# Substitutions in a minibinder against an archaeal NUDIX protein

The binder covers a patch of an archaeal NUDIX domain-containing protein where several strands meet their neighbouring loops. Aromatic side chains and a methionine lie there among lysines, arginines and glutamates. The 94-residue minibinder lays its third helix across this surface, with its first two helices and its tail reaching the edges.

Target sequence: MVYNRAAVIIIDKDKVLLLHRIKKGKDYYVIPGGTIEEDEKPEEAAVREIKEETNFDIELGEVFCRVNDFMHNGIYFLAKKFSGELRLGGPELQRVNDNNQYHLEWVHKKDLQKLLLYPKEVKEKIMDYFSS

Starting binder: GLTEEEKKRFLKEIDDFEKELRTVEKLVKANPKLSEKEKRKIIRRTKINLRKAKKLKEMIRAGKLKTPQEAIDHLIMGLINQDDQKLPPEIYKV

The two are predicted to dock like this:
Amino acid sequence: MVYNRAAVIIIDKDKVLLLHRIKKGKDYYVIPGGTIEEDEKPEEAAVREIKEETNFDIELGEVFCRVNDFMHNGIYFLAKKFSGELRLGGPELQRVNDNNQYHLEWVHKKDLQKLLLYPKEVKEKIMDYFSS
Amino acid sequence: GLTEEEKKRFLKEIDDFEKELRTVEKLVKANPKLSEKEKRKIIRRTKINLRKAKKLKEMIRAGKLKTPQEAIDHLIMGLINQDDQKLPPEIYKV
Repeated sequence: MVYNRAAVIIIDKDKVLLLHRIKKGKDYYVIPGGTIEEDEKPEEAAVREIKEETNFDIELGEVFCRVNDFMHNGIYFLAKKFSGELRLGGPELQRVNDNNQYHLEWVHKKDLQKLLLYPKEVKEKIMDYFSS
Repeated sequence: GLTEEEKKRFLKEIDDFEKELRTVEKLVKANPKLSEKEKRKIIRRTKINLRKAKKLKEMIRAGKLKTPQEAIDHLIMGLINQDDQKLPPEIYKV
């Protein structure tokens, strides 16, 4: 199976770093990450995308989850370490307006159940992680 | 399953998204400031997203989705939340 998206679960104590999107009338959360480029390994894409989107330097840990369906083929890594000053970045900042919003949020484990967070399989695994 | 009215609304939303994708493809192909590598990346992703849109429409028409929420989940995860591959801002200006 070929993955087209790589993303990173970044946890600080009881909180996980999420992207909050308002786009095309939908209000939802996703895991920070992006498209794996041609000739790029998933690990390389994960590190590159996190640096671009969050300004964090990360050390990748294990694969946290793999999601494979006809609409999405994504590989999700757990960050072993992260450092740097959190700063929203990337070209999406230039397109932010009332109908297209893009925010980084540290979300407490207690609030995860309430959120529309995609992929739903990854949301469930994050909640399981905080419960173990 | 979906009602006929729900199917019509989802199909329309997907059709509108397909139109947007075709507009991006046209603008990218015509843009002299993009490198050939940048053009290939954007066009490749656009073709993938058009195939996903077609597949989702087929599932809706075939009655394969159990609830409207399932359709919304696929729409968000598969189509709306696609990374735009850092498209130049001028592509999005009106």

Every structure here is a prediction, and every verdict on binding comes from a computed score, not an experiment. Each round makes its substitutions in the baseline, the best design so far, and is compared with it.

## Round 1: L75M

L75M leaves predicted binding unchanged. Leu75, on the binder's third helix, only grazes target Lys26, and methionine finds no lasting partner. Little seems to depend on that marginal contact, and the starting design remains the baseline.

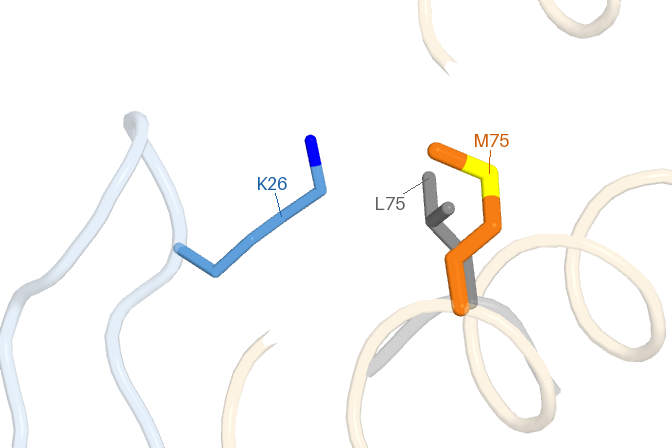
L75M beside target Lys26, with the old side chain in gray, the new one in orange and target residues in blue. Only one of the repeated predictions is pictured each time, with dashes for its possible hydrogen bonds; the text counts only contacts that most of the models share.

## Round 2: E20R/K52E/D73R

With E20R/K52E/D73R, predicted binding is sharply reduced, and the set is dropped. In the baseline, binder Glu20 and Asp73 form salt bridges with target Lys24 and Lys120. Asp73 also hydrogen-bonds to target Tyr118, and binder Lys52 to the backbone of target Met71.

The variant cannot be placed on the target with confidence, so its contacts are unknown. Putting arginines opposite two lysines plausibly turns attraction into repulsion, but the three charge reversals cannot be judged separately.

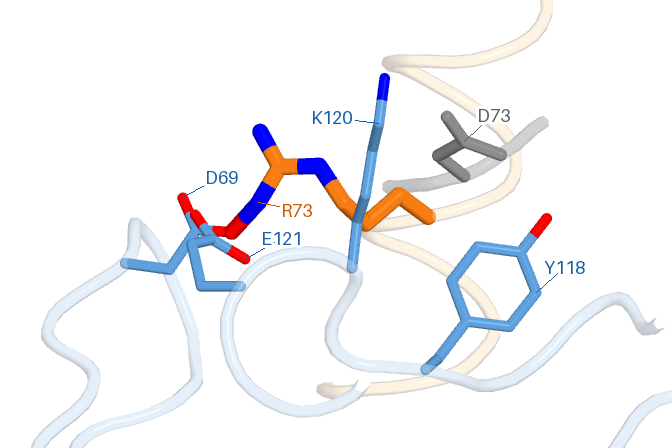
D73R with target Asp69, Tyr118, Lys120 and Glu121.

## Round 3: L79R/D84Y

L79R/D84Y ranks about level with the baseline and is not adopted. Both substitutions are on the third helix, and the pose shifts. Leu79 lay against target Met71, whereas arginine sits near the like charge of target Lys24. Tyr84 gives up the aspartate's salt bridges to target Lys23 and Arg95, but rests on Arg5, Gly33 and Gly34 and hydrogen-bonds to Ile31 and Thr35. Gains and losses may simply cancel.

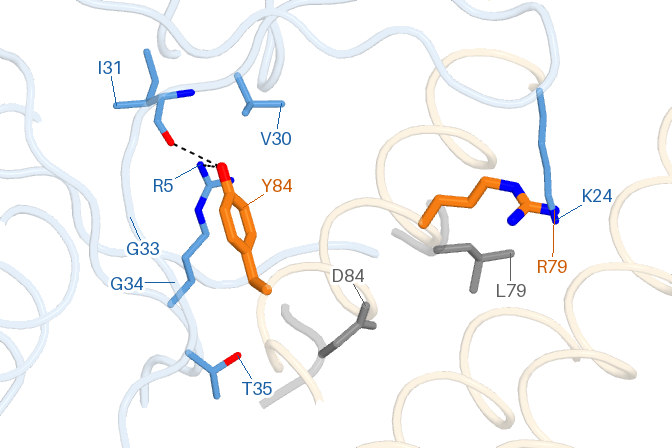
D84Y and L79R near target Arg5, Lys24, Gly33, Gly34 and Thr35, with the old binder laid onto the new pose.

## Round 4: K55A/L87F

K55A/L87F is predicted to be tolerated, with no gain to carry forward. On the binder's second helix, alanine still touches target Phe70 as Lys55 did. In the tail, Phe87 keeps the hydrogen bond that Leu87 made to target Arg95. That bond uses the binder's backbone, which probably explains why the side chain can change.

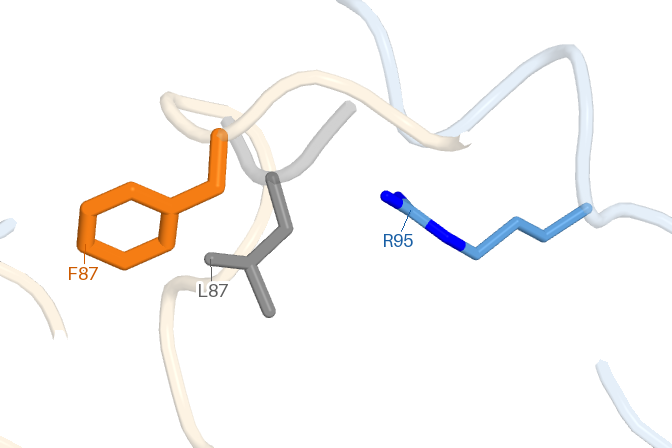
L87F beside target Arg95.

## Round 5: T3S/Q85T

T3S/Q85T scores above the starting design and becomes the baseline. Binder residue 3 has no stable contact in either form. Gln85, on the third helix, packed against and hydrogen-bonded to target Thr35, which the shorter threonine hardly reaches.

The pose also shifts: binder Met77 gains target Met71, Ile80 gains Tyr28, and Leu79 moves from Met71 to Lys24. A shorter residue 85 may let the helix settle better despite the lost bond, although neither substitution is tested alone.

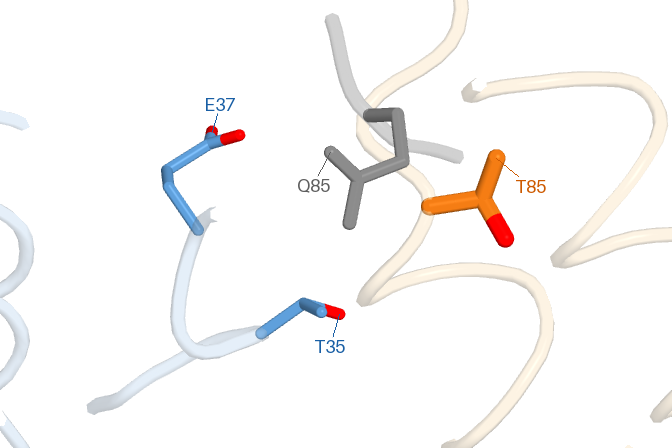
Q85T with target Thr35 and Glu37.

## Round 6: G78L

Predicted binding is improved by G78L, which is kept. Gly78, on the binder's third helix, has no side chain and scarcely meets target Met71. Leucine packs against it. Covering this nonpolar side chain is the likely benefit, and leucine also favors a helix more than glycine does. As a lone substitution, it can take the credit.

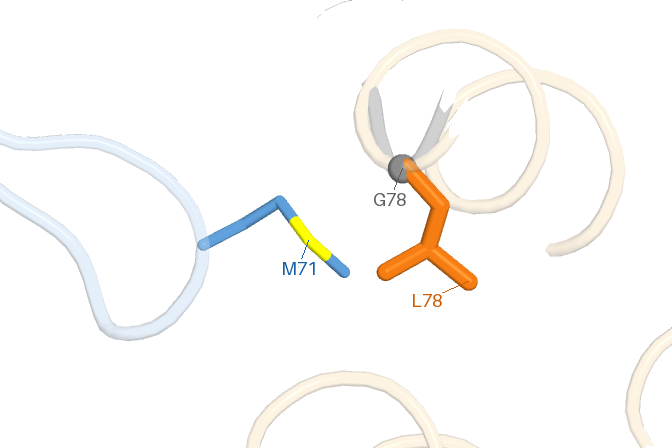
G78L beside target Met71.

## Round 7: H74Y

H74Y neither raises nor lowers the ranking, so histidine stays. Both rings, one turn before binder Leu78, lie against target Phe70 and Met71. Elsewhere, binder Leu56 gains contact with Met71 and Pro88 loses its backbone hydrogen bond to target Arg95. The larger ring apparently adds little to packing that histidine already provides.

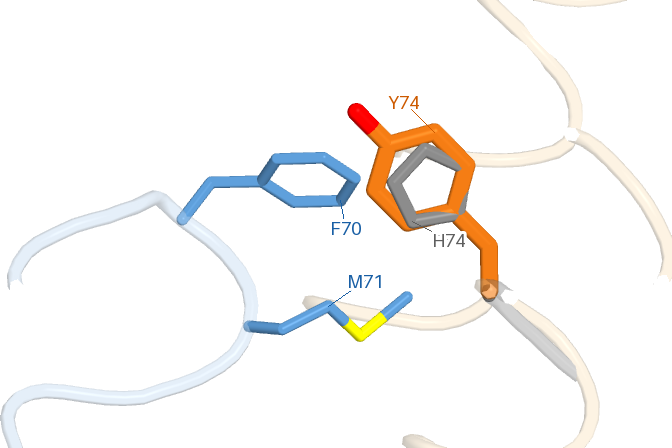
H74Y with target Phe70 and Met71.

## Round 8: K41E/L78Q/D83V

K41E/L78Q/D83V is inferior by the score and is discarded. On the second helix, Lys41 loses its salt bridge to target Glu37, and the new glutamate sits near target Glu38. Polar Gln78 only brushes target Met71, where leucine packed. Val83 touches target Lys23 and Glu92 but cannot replace the aspartate's salt bridges to Arg21 and Lys23. Any of these could cost something, and the loss at 78 agrees with round 6.

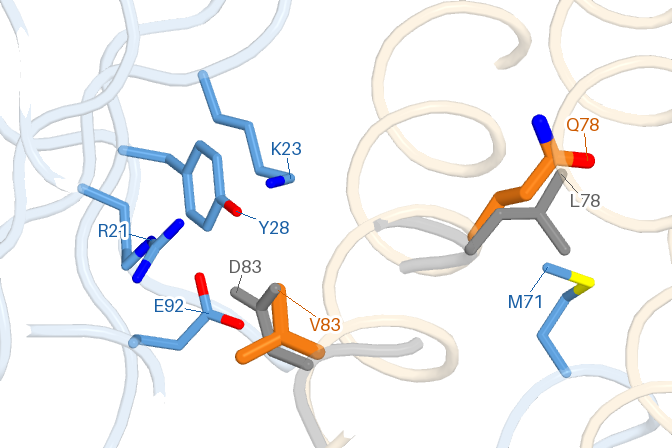
D83V and L78Q with target Arg21, Lys23, Tyr28, Met71 and Glu92.

## Round 9: D73L

On its own, D73L is predicted to be damaging, and the aspartate is retained. Asp73, on the binder's third helix, hydrogen-bonds to target Tyr118 and pairs with Lys120. Leucine packs on target Leu116 and Tyr118 but can make neither polar interaction. Binder Ile76 also loses Tyr118, and Met77 loses Pro119. The new nonpolar contact seems a poor exchange for a carboxylate that may help position the helix.

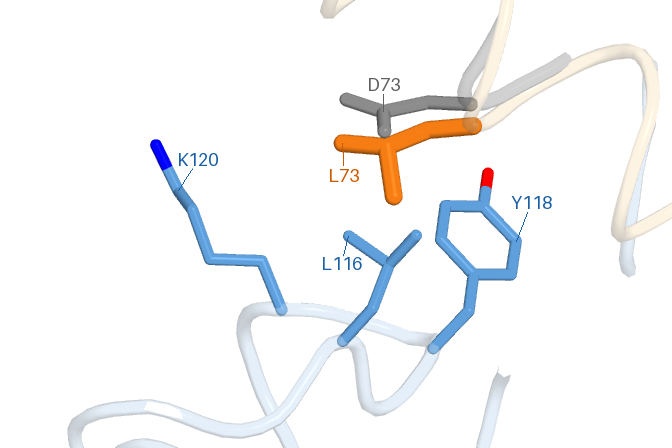
D73L with target Leu116, Tyr118 and Lys120.

## Round 10: K93E

K93E makes no appreciable difference to predicted binding and is set aside. Near the end of the binder's tail, neither lysine nor glutamate holds a contact with the target. Reversing a charge probably matters little when it has no partner.

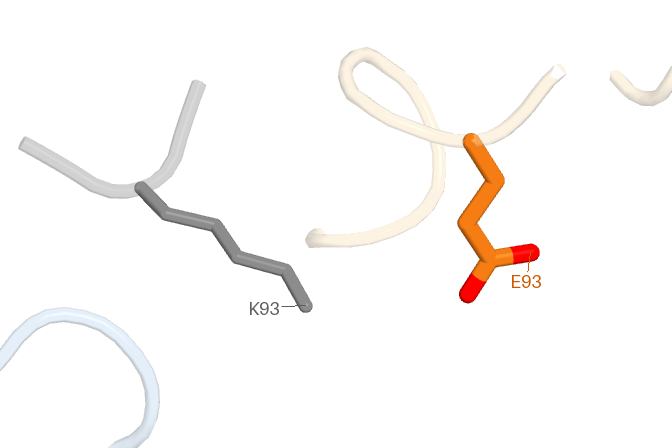
K93E, with the old binder laid onto the new pose and no target residue near enough to draw.

## Round 11: R45I

The R45I variant scores alongside the baseline, which stands. Arg45, on the binder's second helix, touches target Thr35 and forms a salt bridge with Glu37. Isoleucine keeps only the packing. Binder Arg40 picks up target Glu38 and Arg44 bonds to the backbone of Ile36, so neighbouring arginines may cover for the missing charge.

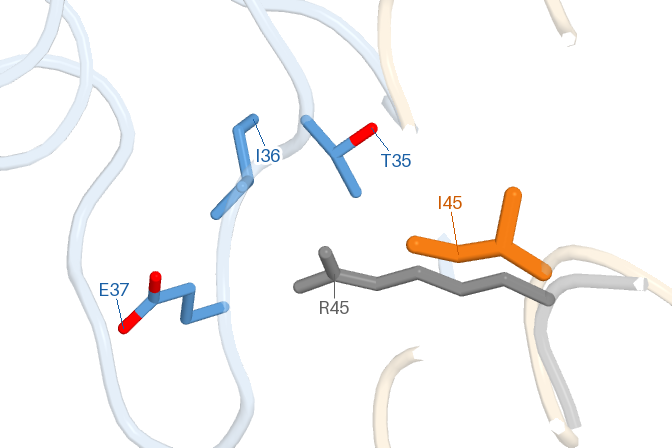
R45I with target Thr35, Ile36 and Glu37.

## Round 12: I76M

I76M ranks lower, so isoleucine stays. Either side chain, on the third helix, packs against target Lys26, Tyr28 and Tyr118, and these partners alone do not explain the drop. Nearby, binder Leu75 loses target Lys26 and Leu79 loses Lys24. Perhaps the compact, branched isoleucine seats this face of the helix better than flexible methionine does.

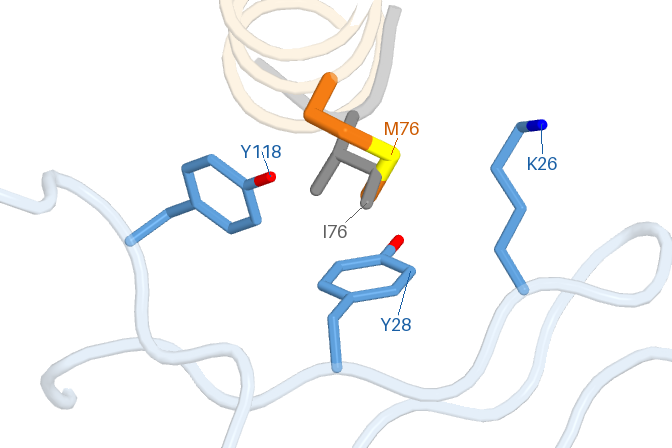
I76M among target Lys26, Tyr28 and Tyr118.

## Round 13: H74I/P88D/I91N

H74I/P88D/I91N is superior by the score, and all three substitutions enter the baseline. Ile74 keeps the histidine's contact with target Met71 but not with Phe70. In the tail, Pro88 offered target Arg95 a backbone hydrogen bond, while aspartate packs against it and forms a salt bridge, despite lying near target Glu92. Asn91 hydrogen-bonds to Arg95, where isoleucine had no partner.

Binder Glu90 also comes to rest on Arg95, and Gln82 bonds to target Lys23. The polar cluster around the arginine is a plausible source of the gain, but no substitution is isolated.

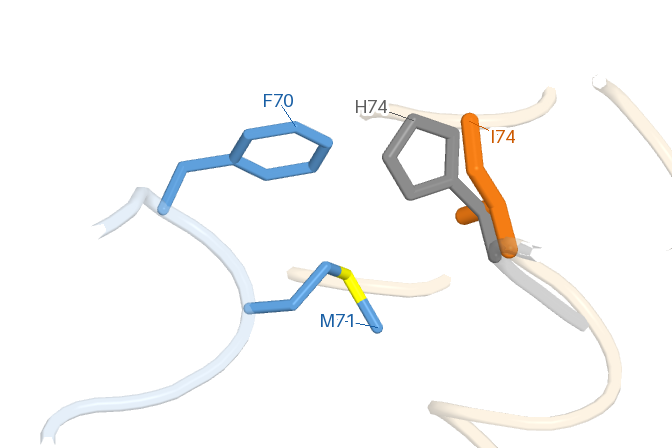
H74I with target Phe70 and Met71.

## Round 14: M77R/E90V

M77R/E90V scores far below the baseline and is dropped. Met77, in the middle of the contacting helix, nestles among target Met71, His72, Tyr118 and Pro119. Arginine keeps only Met71 and reaches toward target Asp69 and Glu121. In the tail, valine largely loses the contact of Glu90 with target Arg95.

Two new salt bridges do not rescue the design. Losing the methionine's broad packing is the likelier cause, though E90V may contribute.

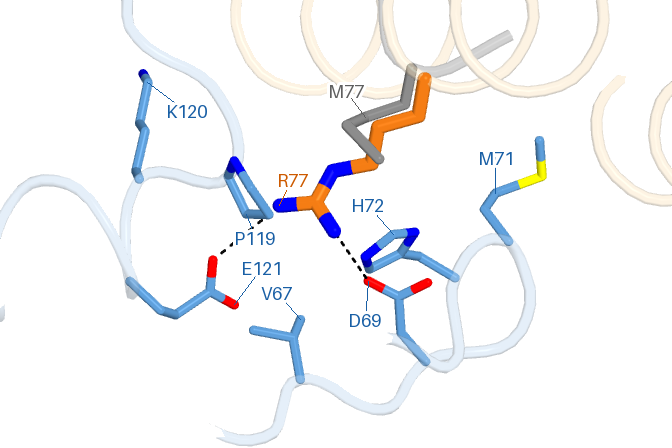
M77R with target Asp69, Met71, His72, Pro119 and Glu121.

## Round 15: K52A/I74H

Predicted binding is unchanged with K52A/I74H, and the baseline holds. Alanine loses the hydrogen bond from Lys52 to the backbone of target Met71, along with most of its packing. The restored His74 touches both Phe70 and Met71, and binder Met59 regains Phe70. Unless the two effects offset each other, neither Lys52 nor Ile74 is essential, which would point to the tail as the source of the gain in round 13.

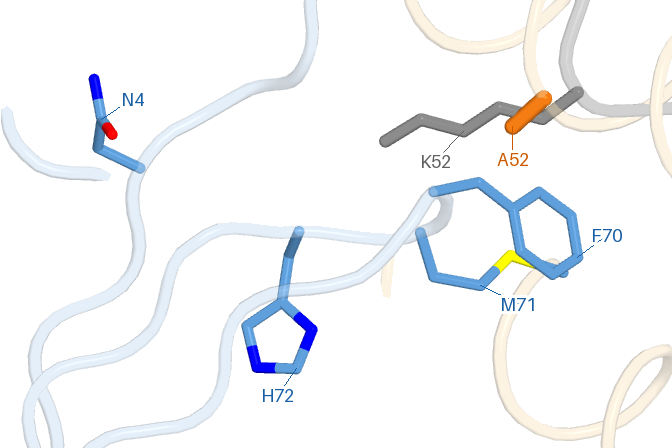
K52A with target Asn4, Phe70, Met71 and His72.

## Round 16: E13D/I74V/L78M

E13D/I74V/L78M ranks much lower and is not kept. On the binder's first helix, Glu13 pairs with target Lys26, and the shorter aspartate loses that bridge. Val74 and Met78 both still touch target Met71, but binder Met77 no longer does. Binder Leu75 also loses Lys26, and Asp88 its salt bridge to target Arg95. Three conservative changes seem to loosen the interface at several places, though their shares cannot be separated.

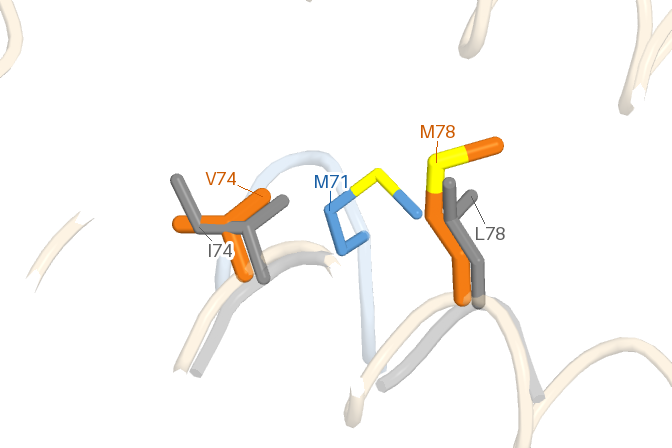
I74V and L78M beside target Met71.

## The resulting design

The best design is the one from round 13, carrying T3S/H74I/G78L/Q85T/P88D/I91N. It ranks far above the start, and its interface is predicted with confidence.

Final binder: GLSEEEKKRFLKEIDDFEKELRTVEKLVKANPKLSEKEKRKIIRRTKINLRKAKKLKEMIRAGKLKTPQEAIDILIMLLINQDDTKLDPENYKV

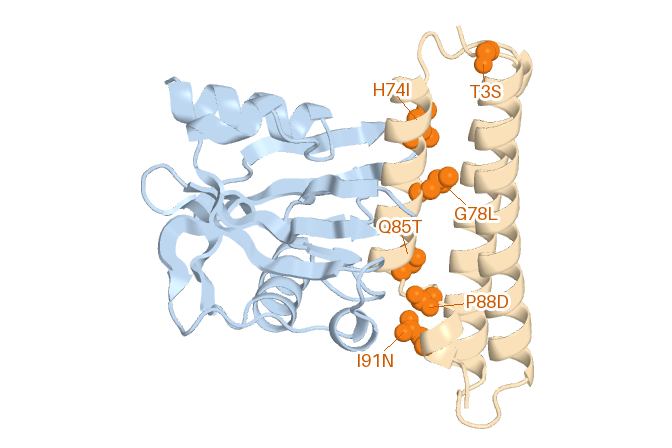
The final complex, with the target in pale blue, the binder in pale orange and side chains that differ from the start as orange spheres.

## What this target wants from a binder

The predictions favor a helix with a closely fitted nonpolar face. On the binder, that means leucine at 78 against target Met71, isoleucine at 76 against Lys26, Tyr28 and Tyr118, and probably methionine at 77 among Met71, His72, Tyr118 and Pro119. Binder Ile80 extends this face over target Tyr28 and Val30. Position 74 is more forgiving, accepting histidine, tyrosine or isoleucine.

Around this core, the predictions favor acidic and polar partners for the target's basic residues. The clearest case is binder Asp73, with target Tyr118 and Lys120. Support from combined substitutions extends to binder Glu13 and Glu20 for target Lys26 and Lys24, Asp83 for Arg21 and Lys23, and Asp88 and Asn91 for Arg95. The same qualified support applies to threonine at binder position 85 and to Lys41 opposite target Glu37. Binder positions 45, 55, 75, 87 and 93 tolerate the changes tried.

The changes to avoid, as modelled, are reversing paired charges, replacing Asp73 with a nonpolar residue, and probably putting polar or charged side chains at 77 and 78. Even a similar side chain can score lower in the core, as methionine does at 76.